Scientist: The target is the chaperone NapD from Vibrionaceae, or possibly one domain of it: MSEFHVCSLIVYVVAEQLESIKKTIESLPGAEVPIFGESGKLVVVLEGEQKNDIVGRFDYIKQLPGVLDTTLVYHQMEEQSELKEA

The starting design is a 92-residue minibinder: SLSSREAIRQFLRSIIRLPIEQVEEKESPDLEELLEKIKKLVVKRYKVTEEEVEDKDNEDKRYVYEIYQSLKKLASILFDILKEVVEARARQ

Folding the sequences together gives this model.
């Protein structure tokens, strides 16, 4: 049985480190940065098949040097379809 | 199945695209208008009424209320970020 998780978070960073932090976030599996502002605000979308993947990536982002704050603003989970005996 | 995953992705993408359209295409971006559009997407996605979307006491649809509250927060933050981007472009 598998799950699918999608969440959005807002990441606030030191503005001078925006480019570096954005690239680091974009290198994570299942991570995108669809919108960001020069003042150091990034909208990050994370997706993964396990809750622990999302939590781990969230914690990793939170601890990056230059990340001032993170806020989880949306989370949706779906269980994926079953496999049938046939 | 991939259809449920794709539906969630497409819905979230629509939520993210609306603030872009509201801020970049309008002379006077309006947060309240954006939130109304978000509500209509929720109504369509979850097949509920506008009253149900805002009704925290309806146990059957409470999950829709919670989703809408989260999406309002996301859209409001996106709105602020995008106004910064547009204002920065105007200074150049």
């Amino acid at each position: 049985m598998s799950e699918f998780h999608v969440c959005s978070l807002i990441v606030y960073v030191v503005a001078e480190q925006l480019e570096s932090i954005k690239k680091t976030i974009e290198s994570l599996p299942g991570a995108e940065v669809p919108i960001f502002g020069e003042s150091g605000k990034l909208v990050v979308v994370l997706e993964g098949e396990q809750k622990n993947d999302i939590v781990g990536r969230f914690d990793y982002i939170k601890q990056l040097p230059g990340v001032l704050d993170t806020t989880l603003v949306y989370h949706q989970m779906e269980e994926q379809s079953e496999l049938k005996e046939a | 199945s991939l259809s449920s995953r794709e539906a969630i992705r497409q819905f979230l993408r629509s939520i993210i695209r609306l603030p872009i359209e509201q801020v970049e295409e309008k002379e006077s971006p309006d947060l309240e208008e954006l939130l109304e559009k978000i509500k209509k997407l929720v109504v369509k996605r979850y097949k509920v009424t506008e009253e149900e979307v805002e009704d925290k006491d309806n146990e059957d649809k409470r999950y829709v209320y919670e989703i809408y509250q989260s999406l309002k927060k996301l859209a409001s933050i996106l709105f602020d970020i995008l106004k910064e981007v547009v204002e920065a472009r105007a200074r150049q």

Where does it sit?

Colleague: Its helices 1 and 4 lie against the target's strands, covering hydrophobic residues such as F4, V6, I35, V43, V45 and Y74. The target also offers polar partners, including E32, S39, K41, E47 and E49. All the structures and binding outcomes here are computed, not measured.

Scientist: The first trial swaps in S1N and R9H. Binder S1 has no stable partner, while R9 rests on target F4 and forms a salt bridge with E47. What's the pair likely to do to binding?

Colleague: Likely nothing, so the start stays. H9 hydrogen-bonds to target E47, which may make up for the lost salt bridge.

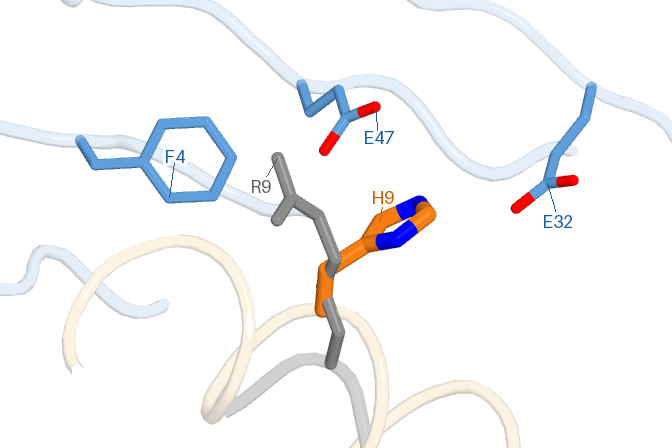
R9H near target F4, E32 and E47, with the old side chain gray, the new one orange and target residues blue. Only one of the repeated predictions is pictured each time, with dashes for its possible hydrogen bonds; the text counts only contacts that most of the models share.

Scientist: Binder R5 meets target F4, Q80 and E49, L12 covers V45 and Y74, and E84 bonds to S39 and K41. Is a variant with R5S, L12A and E84D an improvement?

Colleague: No, it's a predicted step backward, with no reliable placement on the target. All three side chains shorten and may fall short of their partners, but none can be singled out.

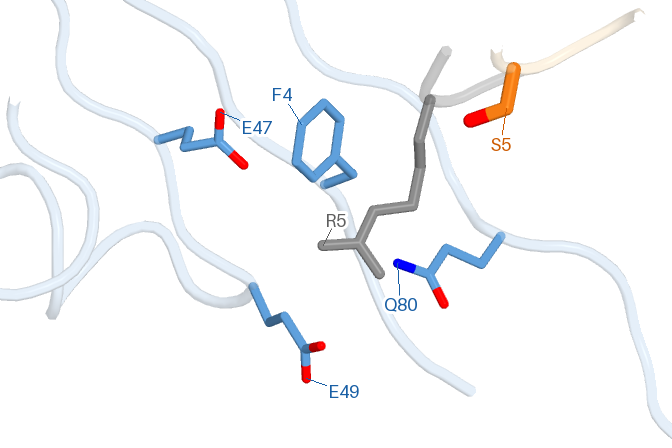
R5S laid onto the earlier pose, near target F4, E47, E49 and Q80.

Scientist: What's the verdict on S1Y, at the binder's unengaged tip?

Colleague: Neutral, with predicted binding unchanged. Y1 finds no lasting partner either, though binder Y46 gains a hydrogen bond to target Y74.

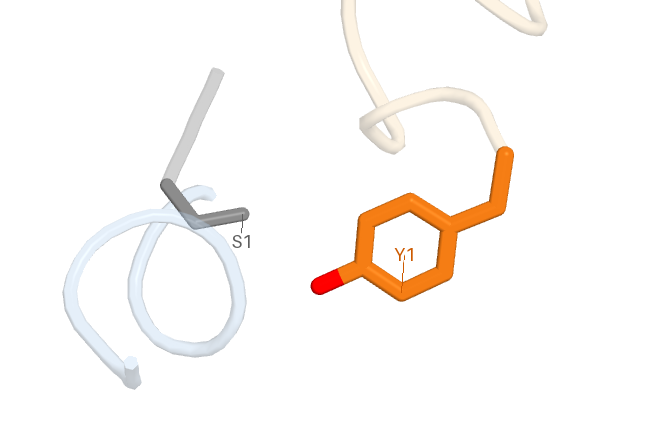
S1Y, with the old binder laid onto the new pose and no target residue close enough to draw.

Scientist: Next come I8H, Y46L and E84F. Binder I8 lies against target F4, V6 and E78, Y46 grazes Y74 and Q76, and E84 bonds to S39 and K41. Does this variant hold on more tightly?

Colleague: Seemingly not; its predicted grip loosens, and its position is uncertain. Histidine may be too polar for that patch, and phenylalanine cannot make glutamate's bonds, but the effects aren't separable.

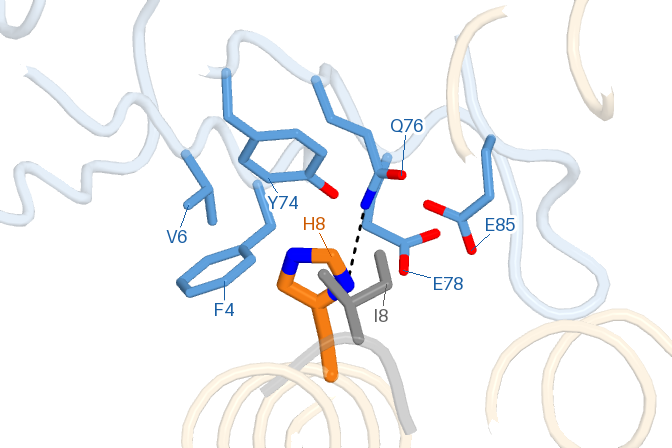
I8H near target F4, V6, Y74, Q76, E78 and E85.

Scientist: What are I8M and F11S likely to do? Binder I8 has those same partners, and F11 only brushes target Y74.

Colleague: Likely enhance binding, so this becomes the best design so far. M8 lies against target Q76, S11 has no regular contact, and binder L78 eases off target I35 and V43. These contacts don't explain the gain.

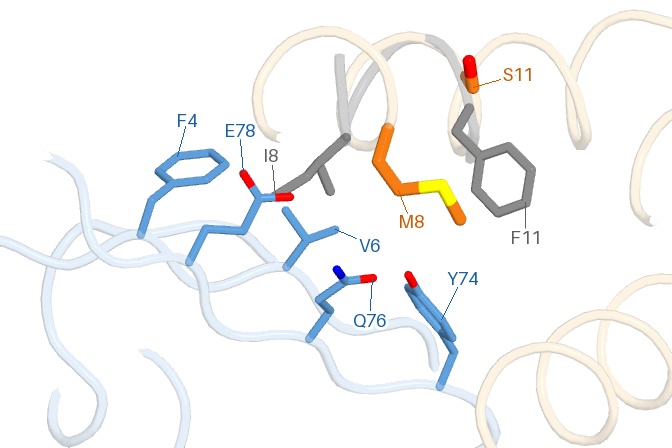
I8M and F11S near target F4, V6, Y74, Q76 and E78.

Scientist: Is adding L2F and V85A an improvement? Binder L2 has no fixed partner, and V85 skims target I35 and F36.

Colleague: No, it's predicted to be a large step backward. No dependable complex emerges, so the cause is unclear, and both swaps are dropped.

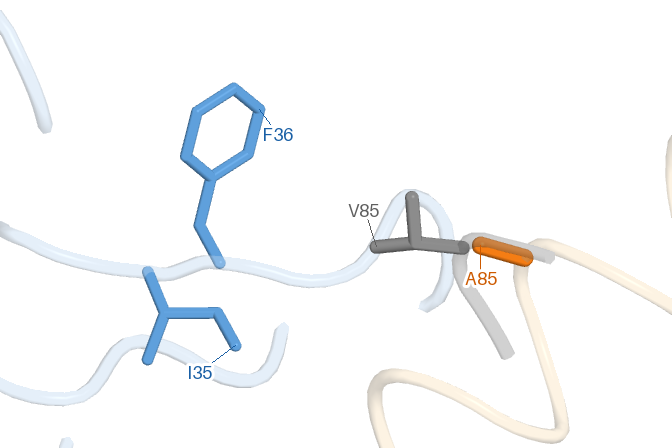
V85A near target I35 and F36.

Scientist: Binder L74 sits on target S8 and V73. What's the verdict on L74W?

Colleague: Unfavourable, with much weaker predicted binding. W74 keeps those partners and adds target V43 and Y74, but binder I16 loses target P34 and binder Y46 loses its bond to Q76. The bulky ring may disturb how the helices settle.

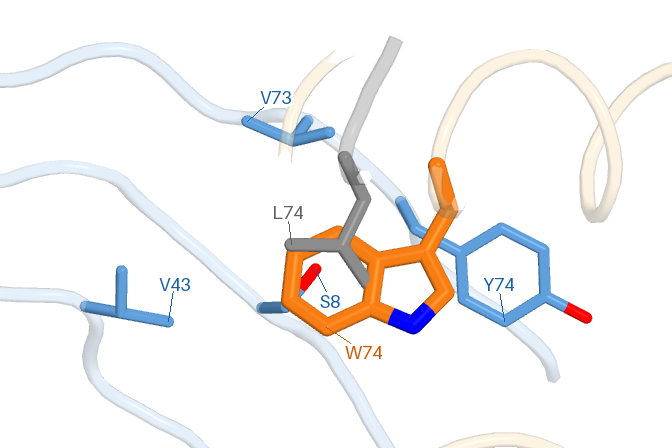
L74W near target S8, V43, V73 and Y74.

Scientist: Binder R13 forms salt bridges with target E32 and E47, and S70 rests on target Y74. Do R13W and S70A tighten the hold?

Colleague: Seemingly not; the modelled grip stays similar, so neither is kept. W13 covers target E32, P34 and V45 and hydrogen-bonds to E47, while A70 only grazes V73 and Y74. A gain and a loss could be cancelling.

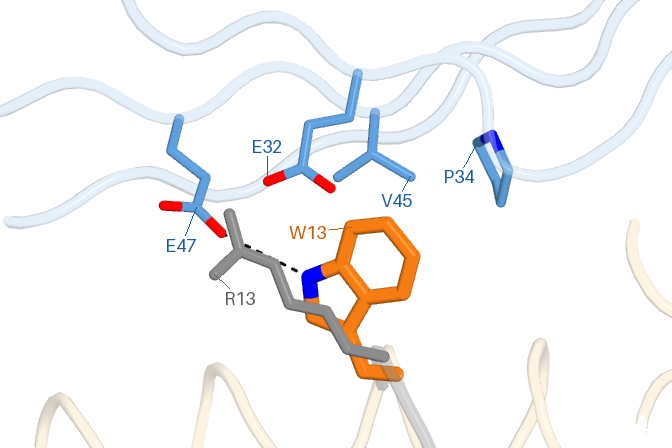
R13W near target E32, P34, V45 and E47.

Scientist: In the best design so far, S1 is free, R5 brushes target E78 and Q80, and L78 lightly meets target I35 and V43. What are S1N, R5K and L78Q likely to do?

Colleague: Likely diminish binding greatly, even though K5 pairs with target E49 and Q78 lies against I35. Putting a polar amide on a hydrophobic patch is a plausible cost, but this trial doesn't isolate it.

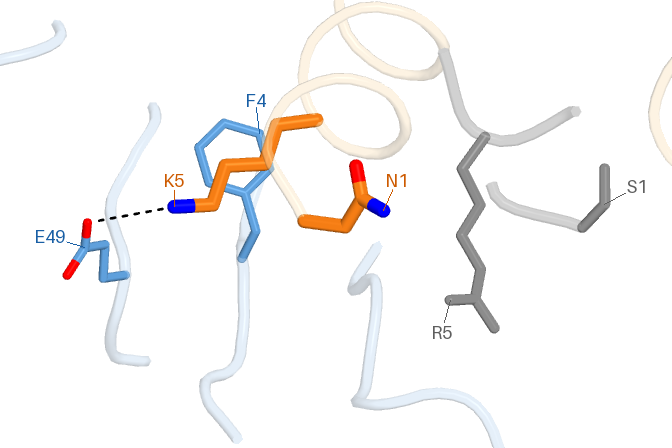
R5K and S1N, with the old binder laid onto the new pose and target F4 and E49 drawn.

Scientist: Binder I81 nestles against target I35, F36 and K41. Is I81Y an improvement?

Colleague: No, it's a big step backward in the predictions, without a trustworthy bound arrangement. Tyrosine may be too large for the space.

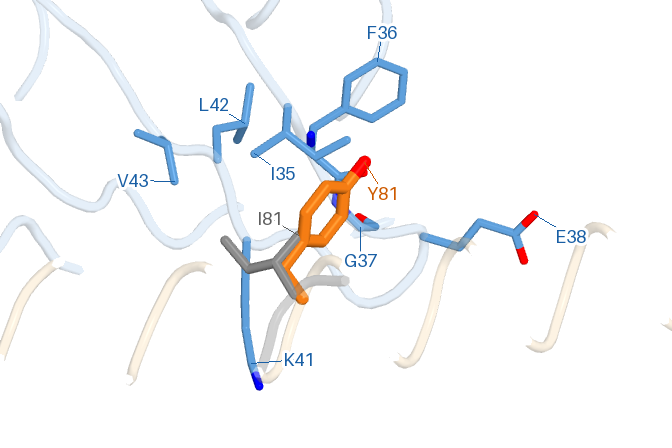
I81Y laid onto the earlier pose, near target I35, F36, K41 and V43.

Scientist: What's the verdict on S11F, R13W and S28E? Binder S11 and S28 lack steady partners, and R13 pairs with target E32 and E47.

Colleague: Favourable: predicted binding improves, and all three carry forward. W13 spreads over target E32, P34 and V45, F11 grazes Y74, and E28 stays free in its loop. Binder M8 also gains target M77, and binder L78 regains V43. Broader packing may help, though credit can't be divided from this trial.

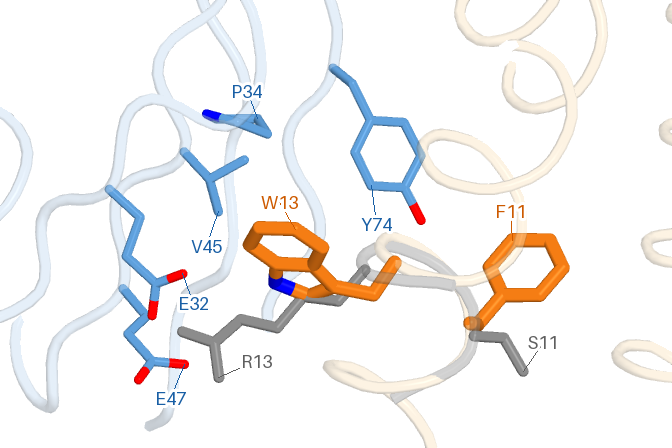
R13W and S11F near target E32, P34, V45, E47 and Y74.

Scientist: Binder I81 still meets target I35, F36 and K41. Does the I81W variant hold on more tightly?

Colleague: Seemingly not; its computed grip loosens sharply. W81 adds target L42 and V43, but binder W13, K73 and L74 lose target V45, V73 and S8, respectively. As with tyrosine, a large ring seems to fit poorly here.

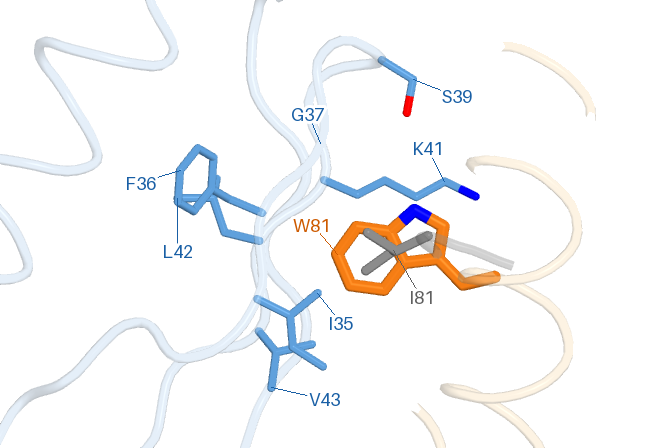
I81W near target I35, F36, K41, L42 and V43.

Scientist: Binder E84 now lies against target G37 and S39, hydrogen-bonding to S39 and to the backbone of E38 and S39. What's E84Y likely to do?

Colleague: Likely diminish binding a great deal. Y84 merely skims target S39, and binder R91 loses its salt bridge to target E38. That loop probably suits a carboxylate, which can accept several hydrogen bonds at once.

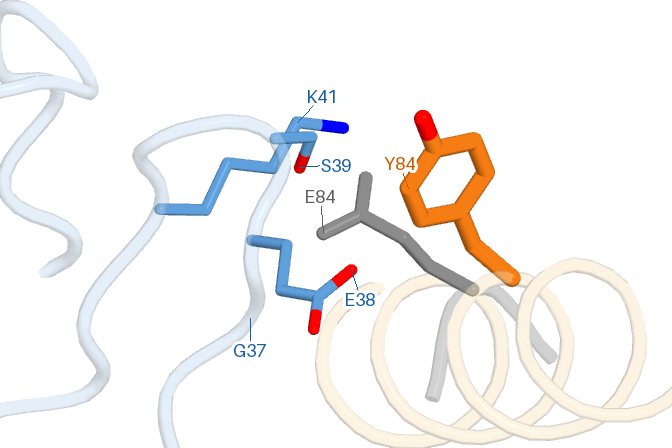
E84Y near target G37, E38, S39 and K41.

Scientist: Binder W13 covers target E32, P34 and V45. Is W13R an improvement over the best design so far?

Colleague: No, it's a predicted step backward, so W13 stays. R13 forms a salt bridge with target E32 but gives up the ring's packing, and binder E84 loses its backbone bonds. This lone swap suggests that, in this design, covering the patch is worth more than pairing charges.

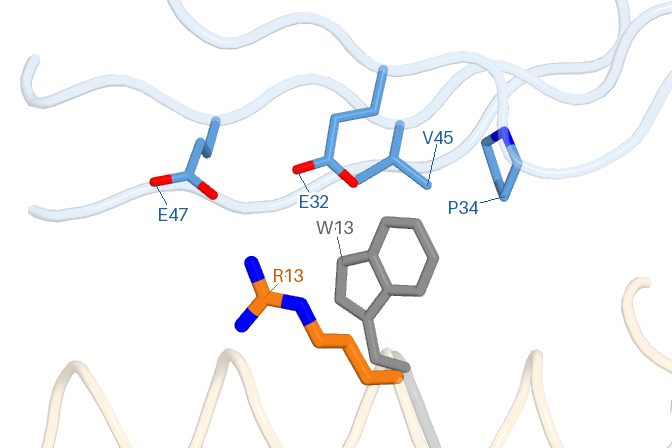
W13R near target E32, P34, V45 and E47.

Scientist: Binder S4 hydrogen-bonds to target E78, and E84 holds the target's S39 loop. What's the verdict on S4N with E84D?

Colleague: Unfavourable, with far weaker binding expected. N4 hardly reaches target E78, and D84 has no lasting contact. Aspartate keeps the charge but is one carbon shorter, so reach may matter, though S4N could share the blame.

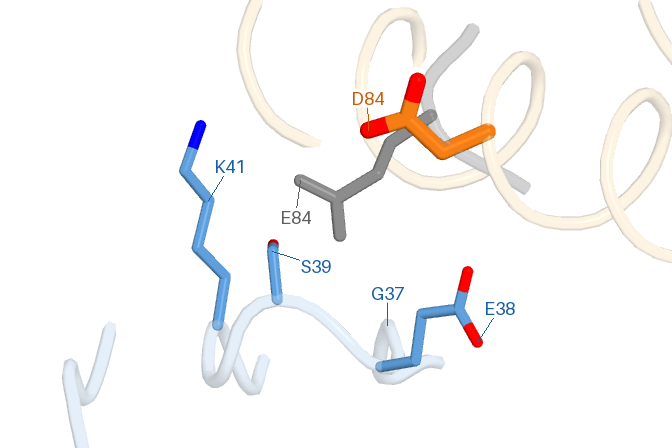
E84D near target G37, E38, S39 and K41.

Scientist: Binder V85 just brushes target F36. Does V85N give a tighter hold?

Colleague: Seemingly yes, by prediction, and it becomes the best design so far. N85 hydrogen-bonds to the backbone of target F36, which valine's side chain cannot do. That apparently outweighs losing binder E84's backbone bonds and binder R91's salt bridge to target E38.

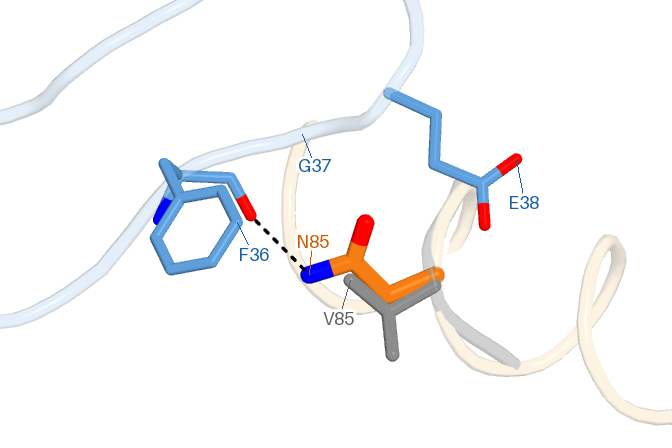
V85N near target F36, G37 and E38.

Scientist: Binder S70 now only grazes target V73. What's S70V likely to do to binding?

Colleague: Likely nothing, so serine stays. V70 rests on target Y74 while binder K73 loses target V73, perhaps an even trade.

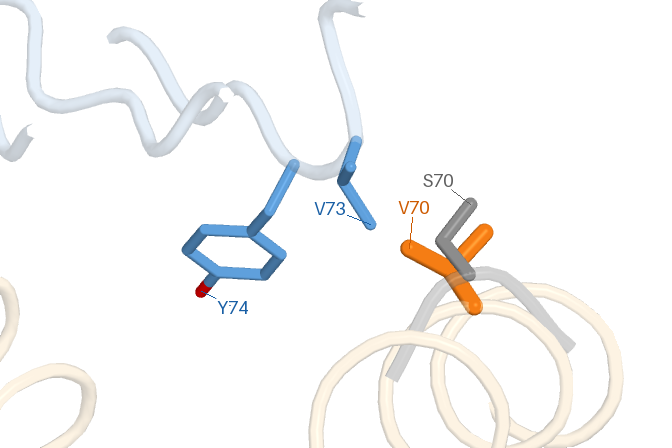
S70V near target V73 and Y74.

Scientist: Binder S1 now skims target Q80, and L71 leans on target Y74. Is S1Q with L71I an improvement?

Colleague: No, it's predicted to be on par, and neither is kept. Q1 is unengaged, and I71 still meets target Y74, so the similar side chain probably does the same job.

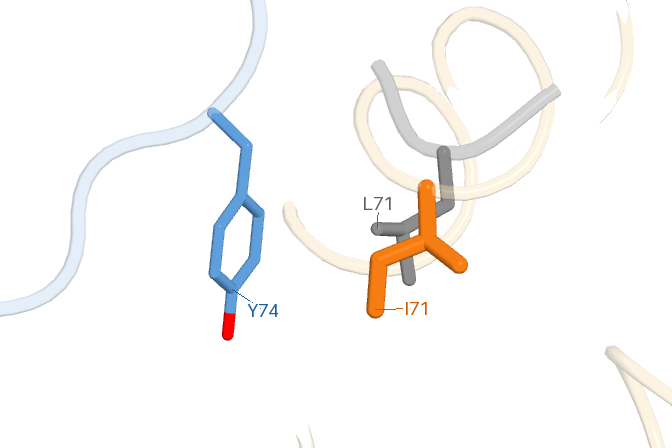
L71I near target Y74.

Scientist: Binder L78 sits against target I35 and V43. What's the verdict on L78M?

Colleague: Favourable: computed binding improves, and the swap is kept. M78 has the same partners, so the contacts alone don't explain it. Flexible, unbranched methionine may fit them more comfortably.

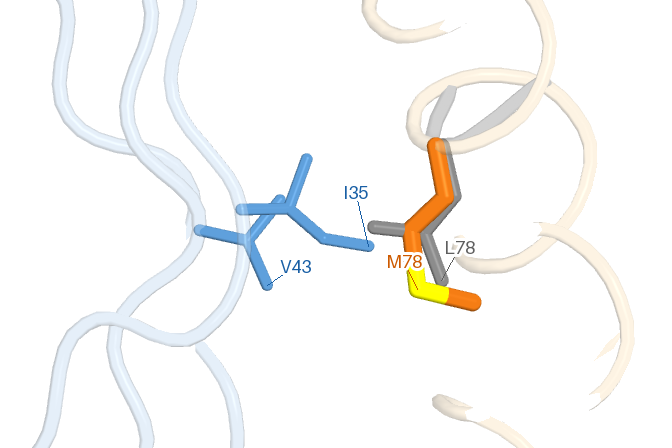
L78M near target I35 and V43.

Scientist: Which design is best overall?

Colleague: That last variant, which differs from the start by I8M, R13W, S28E, L78M and V85N. It is predicted to bind far better than the start, with a confidently modelled interface: SLSSREAMRQFLWSIIRLPIEQVEEKEEPDLEELLEKIKKLVVKRYKVTEEEVEDKDNEDKRYVYEIYQSLKKLASIMFDILKENVEARARQ

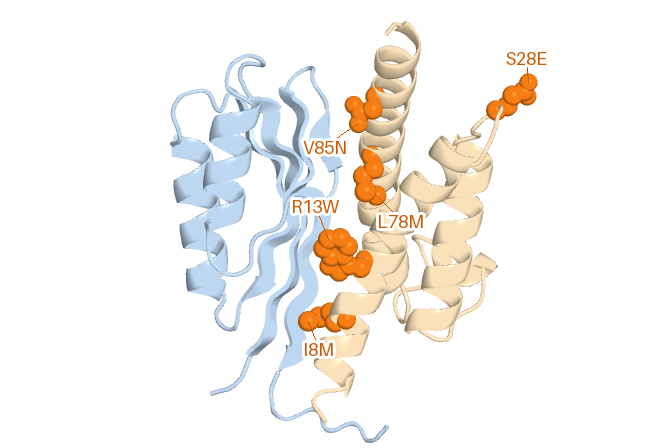
The final complex, with the target pale blue, the binder pale orange and side chains that differ from the start as orange spheres.

Scientist: So what does this target want from a binder?

Colleague: The predictions favour hydrophobic packing across its strands, edged by polar bonds. On binder helix 1, that means tryptophan at 13 over target P34 and V45. Alongside it, the best design has M8 and L12 over target V6, while R5 and R9 pair with the target's glutamates, though none of those four is tested alone.

On helix 4, they favour leucine at 74, methionine at 78 against target I35 and V43, and isoleucine at 81. Glutamate at 84 reaches target S39 and K41, and asparagine at 85 bonds to the backbone of target F36. Binder positions 1, 70 and 71 appear more tolerant.

They disfavour large rings at binder positions 74, 81 and 84, even where these add contacts. Less certainly, since the swaps come in groups, they also disfavour a polar side chain at 78 or a shorter acid at 84.